# An antibody Fv against a bacterial universal stress protein

Target, universal stress protein: MNGKLLPAALALVTDQFACERIIKASRLVADLNKTDELFVLNIAKPDASPNPKALEHLFGVAKEYNAQMALQFSNSVESAVIHFIREHHVICVVTGIPENMDSVLVHLWERLPNTMFYTVSPKGILREVMEPVDSFPRVKGFYLRQGIQAGEL

Starting Fv, with each chain numbered sequentially: VH: QVQLVQSGGGVVQPRRSLRLSCAASGFTFSKYSMHWVRQAPGKGLEWVAVITGSGDYKYYADSVKGRFTVSRDNSKNTLYLQMNSLRAEDTSVYYCARSGYNKDEDEFRWGYLDTWGQGTLVTVSS VL: QPVLTQPPSASGSPGQRVTISCSGSSSNSGAVYVNWYQQLPGTAPKLLIYSNNKRPSGVPDRFSGSKSGTSASLAISGLQSEDEAVYYCAATRARSAPRTVFGGGTKLTVL

Predicted complex (target, then binder):
């Protein structure tokens, strides 16, 4: 019985059709970081009215890219994400671009200094959220690539 | 016009408290992170604190952590800095400032202080 | 804990071009954006350059910024006596929540 905790990748999505670009990019990130599993996580507040057609679409995209999609309800998105990352040994996370400074994503970057974060623009450009060079090296991520879109390469 | 008008300040003894205010106008206050930056006499700029537009997230320089509290009242368009356990080295001109942000193309950029208040002198003297 | 190093002073004559450097302690490129502030004597700082090389409305185009690797520069062309001020570089790091780190400042004297 050779149980081993294997590194995973995570895509954080909302209940929007456009989040398929995040799932597609996360497969590239997962493969380049040699992770064994890719998770797609949607966290909604308990009183939210989710978009079921968008979620069904995203489940289909996740299946196509060999990812496991999970839905969770929590009043604390930050805590739920951190718990998921720790429980599943997530080493890299792919998200959209934060809307503003109140975004939980900005604050997760500080809370999780050893986790690699990537953003996917509306045009599908994948970027790593990097520390200044005077920080200790982390698990190597991708360097910025000019003009690259998610799902290319 | 985007404007920040500061009030408060003055001379205070060590270990006492003081609250600074910064009144904002000319923009949707709740959409912008707000900063405090201080400058000791004859010295450079030192970042002190930031609070996000909603007030949900607050961050502090190590030099003030546990002693200073940043807050905002979005219904009054006012930013505050509560300074407790004041020390002589807290003597500075305190500036409030608005953080610009830009979400376009492929990046989210923030942290450039595009509007500053006039400054408020705090002197901590025994 | 990045440190931004600026020369403590710089000087130039009217009409000349002056460059003020800002060096980080980092050896690798990253998502670090450099901003520049001008502080005239007795006044609050003013944003001069943001995101390495962008000028806010109202800043003359004789002020320009650039960044290469861990170094950034502010250039002032057509130097004028009213440019006599202290100039601060500042950095915003991608992974450090909305914090700003300031350089020590450069006092520019117009001769």

All structures and effects described here are predictions from a model, not measurements, and real binding may differ.

## The antibody loops around Asp102 and Trp109

Round 1 changes H:Arg109 to Leu in CDR-H3 and L:Val32 to Ala in CDR-L1, and predicted binding is greatly reduced. Among the antibody's residues (H: for heavy, L: for light), H:Arg109 has no stable contact, while L:Val32 only grazes Pro132 of the target, whose residues carry no prefix. The variant cannot be placed reliably, which such sparse contacts do not explain. The starting Fv remains the working design.

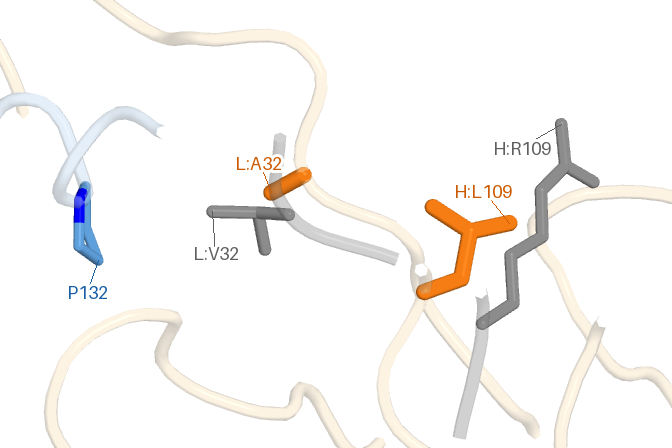
L:Val32 to Ala and H:Arg109 to Leu, overlaid on the earlier pose with Pro132, showing old side chains in gray, new ones in orange and target residues in blue. Only one of the repeated predictions is pictured each time, with dashes for its possible hydrogen bonds; some don't hold up in repeat predictions, and the text doesn't count them.

Round 2 pairs H:Thr52 to Arg in CDR-H2 with L:Arg95 to Ser in CDR-L3, and scores far below the working design. H:Thr52 normally lies against Met101 and hydrogen-bonds to Asp102. L:Arg95 bonds to the backbone of Trp109, Leu112 and Thr115 and forms a salt bridge with Glu131, a network that serine is probably too short to span. No dependable pose emerges, and either substitution could be responsible.

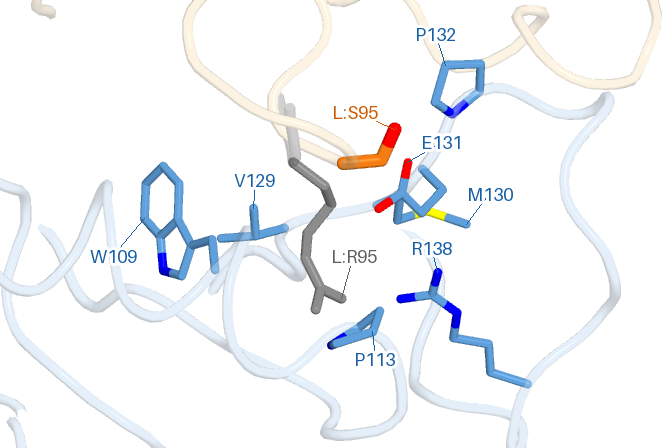
L:Arg95 to Ser, overlaid on the earlier pose near Trp109, Pro113, Met130 and Glu131.

In round 3, H:Ser54 to Phe in CDR-H2 accompanies L:Ala94 to Pro in CDR-L3, and computed binding goes down. Phenylalanine keeps the backbone hydrogen bond to Asp102 but replaces serine's side-chain bond with simple packing, while L:Pro94 settles against Met130. A carboxylate is plausibly better served by a hydroxyl than by a nonpolar ring.

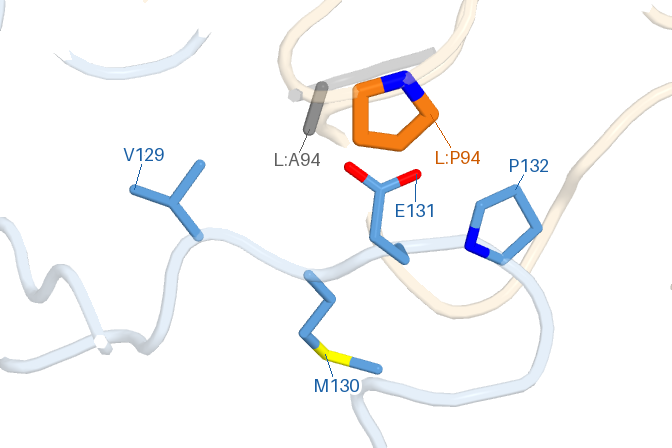
L:Ala94 to Pro, with Val129, Met130, Glu131 and Pro132.

Round 4 makes two CDR-H3 substitutions, H:Lys103 to Glu and H:Asp106 to Trp, and the pair is computed to be strongly unfavorable. The lysine rests on Ile97 and pairs with Glu99, and the aspartate lies against Ile125. The variant's position is uncertain, but glutamate could repel Glu99, and tryptophan may crowd the strand that carries Ile125.

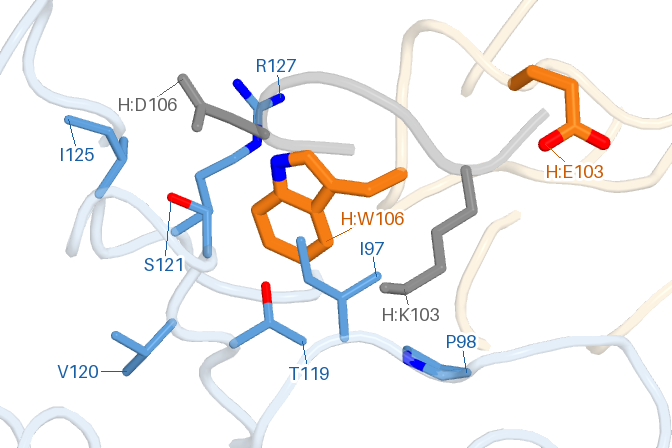
H:Asp106 to Trp and H:Lys103 to Glu, overlaid on the earlier pose near Ile97, Pro98, Ser121, Ile125 and Arg127.

With H:Thr52 to Leu and, in CDR-L1, L:Ser26 to Ala, round 5 scores below the working design. L:Ser26 merely brushes Val133 and Asp134, whereas H:Thr52 offers Asp102 a hydroxyl that leucine lacks. As in round 2, a larger residue at H:52 coincides with an unreliable pose, suggesting that the position suits something small and polar.

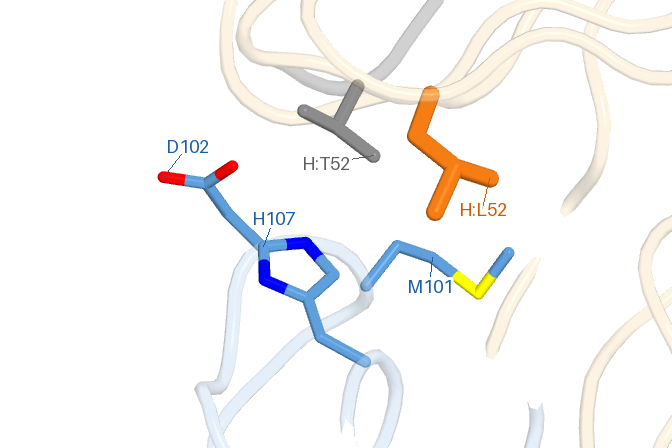
H:Thr52 to Leu, with Met101, Asp102 and His107.

Round 6 introduces L:Ser26 to Leu and L:Arg95 to Lys, and predicted binding is reduced. L:Leu26 finds no lasting partner. Lysine bonds to the backbone of Pro113 and Thr115, but loses the bonds to Trp109 and Leu112 and the Glu131 salt bridge. The Fv shifts, gaining some heavy-chain contacts while H:Thr52 lets go of Met101 and Asp102. Positive charge alone seems insufficient at L:95, perhaps because arginine's broad guanidinium group can serve more carbonyls at once.

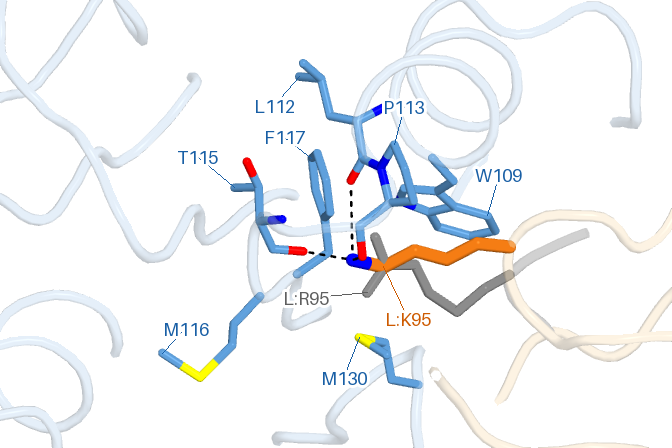
L:Arg95 to Lys, with Trp109, Leu112, Pro113, Thr115 and Met130.

## CDR-L3 between Met101 and Glu131

Round 7 combines L:Val32 to Ala with L:Pro98 to Leu in CDR-L3, and computed binding goes up. Alanine grazes Pro132 just as valine does, and leucine takes over proline's contact with Met101. The pose adjusts, drawing H:Thr52 off that methionine. A longer, flexible aliphatic side chain may fit Met101 better, although the contacts show no clear gain. Both substitutions enter the working design, and the result points to H:Arg109 to Leu as the likelier problem in round 1.

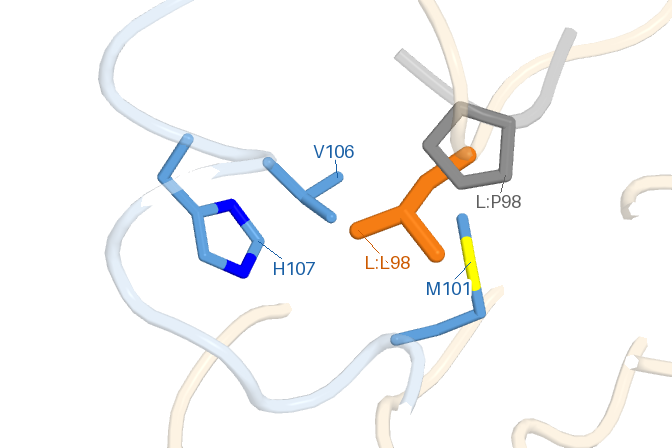
L:Pro98 to Leu, with Met101, Val106 and His107.

Round 8 tries H:Ser54 to Gly with L:Leu98 to Phe, which is computed to be unfavorable. Glycine retains only the backbone bond to Asp102. Phenylalanine reaches Val106 as well as Met101, and in the altered pose L:Ser96 gains a hydrogen bond to Glu110 while L:Arg95 loses its bond to Trp109. The ring may displace the loop, but the missing H:54 hydroxyl, shared with round 3, is also a plausible cause.

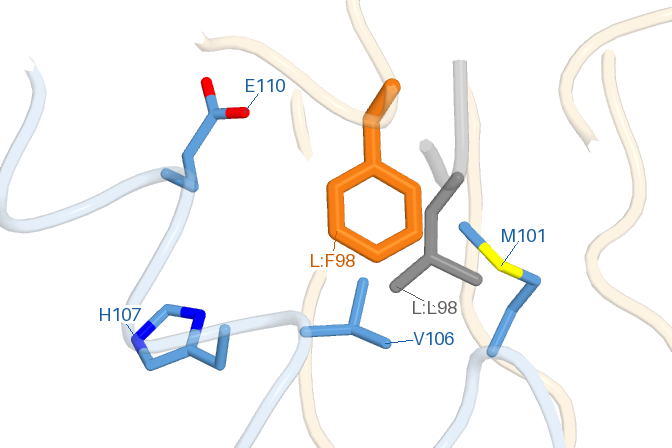
L:Leu98 to Phe, with Met101, Val106, His107 and Glu110.

In round 9, L:Arg93 to Glu and L:Ser96 to Gly, both in CDR-L3, send computed binding sharply down. The salt bridge from L:Arg93 to Glu131 disappears, and position L:96 remains only weakly engaged. As the Fv moves, L:Arg95 loses its bonds to the backbone of Trp109, Leu112 and Thr115. Repulsion from Glu131 or added flexibility from glycine could unseat the arginine between them.

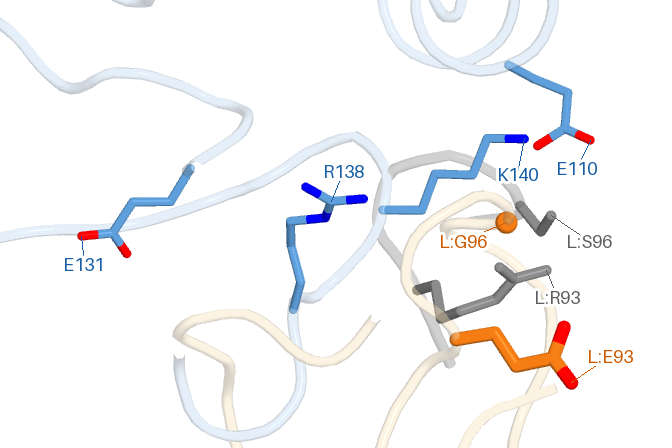
L:Arg93 to Glu and L:Ser96 to Gly, with Glu110, Glu131, Arg138 and Lys140.

## The Glu110 helix and the CDR-H3 contacts

Round 10 changes H:Tyr59 to Lys in CDR-H2 and L:Ala31 to Ile in CDR-L1, and predicted binding is improved. Position H:59 trades a hydrogen bond to His107 for a salt bridge with Glu110 on the same helix, while L:31 loses its faint contact with Ile148. In the new pose, L:Arg99 gives up its own bridge to Glu110, and H:Asp56 approaches the like-charged Asp102. The lysine's charge pairing is the more evident explanation, though it is not tested alone. Both substitutions are carried forward.

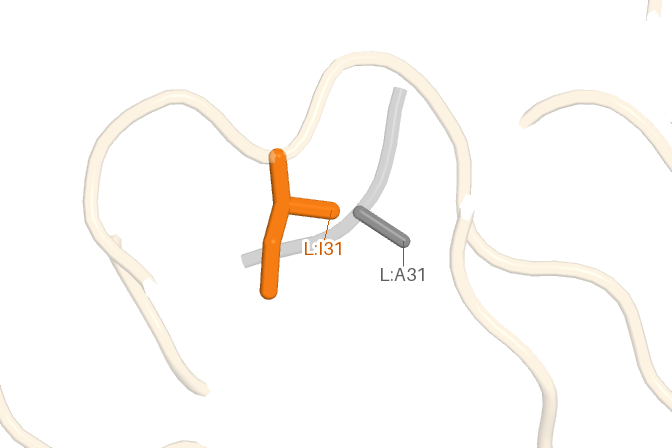
L:Ala31 to Ile, with no target residue close enough to be drawn.

After H:Ser33 to Val in CDR-H1 and H:Asp106 to Gly, round 11 scores far below the working design. Valine packs more fully against Met101 than serine does. Glycine makes a backbone bond to Ser121 but forfeits the aspartate's packing there and its salt bridge with Lys123. The Fv also shifts, breaking the bridge between H:Lys59 and Glu110. The lost charge pairs appear to outweigh the packing gained.

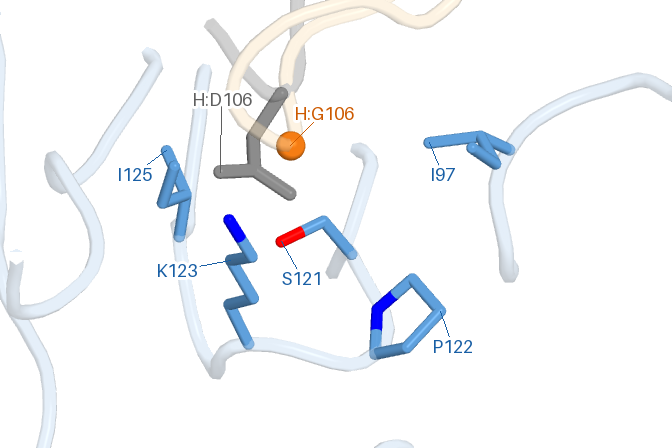
H:Asp106 to Gly, with Ile97, Ser121, Lys123 and Ile125.

Round 12 joins H:Lys103 to Arg with L:Arg93 to Gly, leaving predicted binding essentially unchanged. H:Arg103 stays on Ile97 and exchanges the Glu99 salt bridge for packing on that residue and a hydrogen bond to the Pro98 backbone, perhaps an even trade. L:Arg93 has no persistent contact in the current pose, so its removal may cost little. Neither substitution is kept.

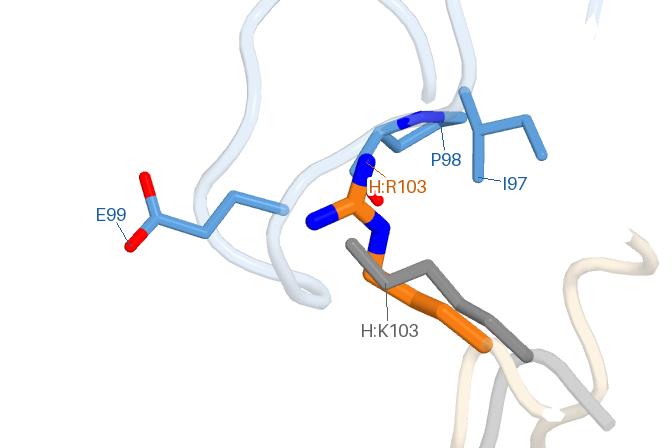
H:Lys103 to Arg, with Ile97, Pro98 and Glu99.

Round 13 restores two starting residues through L:Ala32 to Val and L:Leu98 to Pro, and predicted binding is heavily reduced. In the working design, L:Leu98 touches both Met101 and His107, while L:Ala32 has no regular partner, so the leucine is probably the greater loss. The variant has no reliable pose, although the starting Fv has one with these same residues, so their effect seems to depend on the round 10 substitutions.

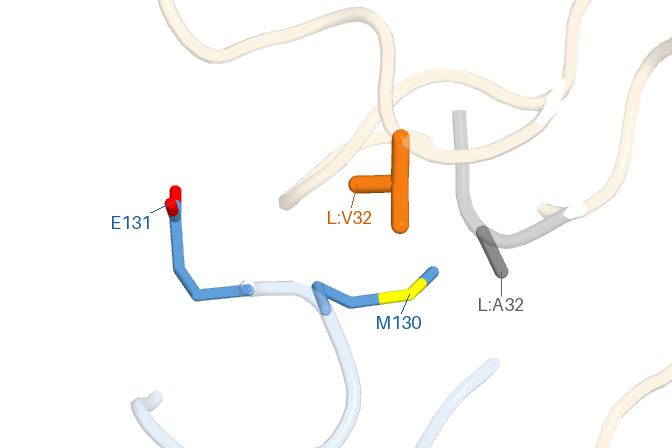
L:Ala32 to Val, with Met130 and Glu131.

Round 14 takes H:Lys103 to Arg together with L:Ala97 to Pro in CDR-L3, and scores above the working design. Arginine now bonds to the backbone of both Ile97 and Pro98. Proline turns alanine's glancing contacts into packing on Val106 and Glu110, and may also stiffen the loop. Elsewhere, H:Tyr57 gains a hydrogen bond to Glu78 and H:Phe108 reaches Val106, while L:Ala94 leaves Val129. Round 12 suggests that proline supplies much of the benefit, though neither round isolates it. Both substitutions join the working design.

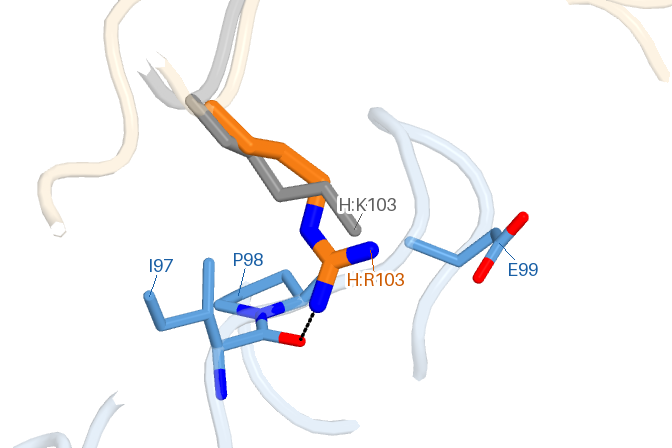
H:Lys103 to Arg, with Ile97, Pro98 and Glu99.

Round 15 applies H:Lys59 to Tyr and, in CDR-H3, H:Asp104 to Pro, and computed binding goes down steeply. Tyrosine recovers its hydrogen bond to His107, and L:Arg99 resumes the salt bridge with Glu110. The accompanying shift separates L:Pro97 from Glu110, H:Phe108 from Val106 and L:Arg95 from the Pro113 backbone. This is consistent with a preference for lysine at H:59, but proline at H:104 could distort CDR-H3 even though neither residue there steadily touches the target.

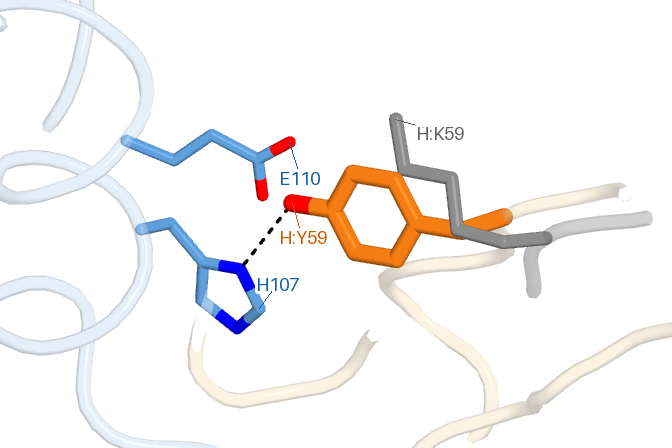
H:Lys59 to Tyr, with His107 and Glu110.

## What the target asks of a binder

The best design is that of round 14, with predicted binding far above the starting Fv and a confidently modelled interface. It carries H:Tyr59 to Lys, H:Lys103 to Arg, L:Ala31 to Ile, L:Val32 to Ala, L:Ala97 to Pro and L:Pro98 to Leu.

Its sequence is: VH: QVQLVQSGGGVVQPRRSLRLSCAASGFTFSKYSMHWVRQAPGKGLEWVAVITGSGDYKKYADSVKGRFTVSRDNSKNTLYLQMNSLRAEDTSVYYCARSGYNRDEDEFRWGYLDTWGQGTLVTVSS VL: QPVLTQPPSASGSPGQRVTISCSGSSSNSGIAYVNWYQQLPGTAPKLLIYSNNKRPSGVPDRFSGSKSGTSASLAISGLQSEDEAVYYCAATRARSPLRTVFGGGTKLTVL

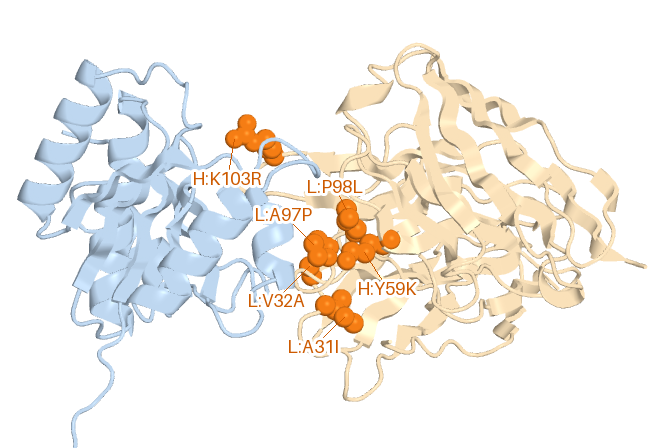
The whole final complex, with the target in pale blue, the binder in pale orange and side chains that differ from the start as orange spheres.

The predictions favor nonpolar cover over Met101, Val106 and Trp109. H:Phe108 and H:Trp110, neither of which is varied, provide much of it, with leucine at L:98 and proline at L:97 fitting alongside against the helix.

Around this patch, they favor specific polar partners. Asp102 is best met by small hydroxyl side chains at H:52 and H:54, and Glu110 by lysine at H:59. The backbone from Trp109 to Thr115 suits arginine at L:95, the backbone of Ile97 and Pro98 accepts either basic residue nearby but bonds to arginine at H:103, and the region around Ser121 and Lys123 suits aspartate at H:106.

Because every substitution is made in a pair, the cautions are inferences. The predictions argue against losing the hydroxyls beside Asp102, shortening L:Arg95, replacing H:Asp106 with glycine or tryptophan, and placing acidic side chains near Glu99 or Glu131. They also advise care with CDR-H3 residues such as H:Asp104 and H:Arg109, which may support the loop without touching the target.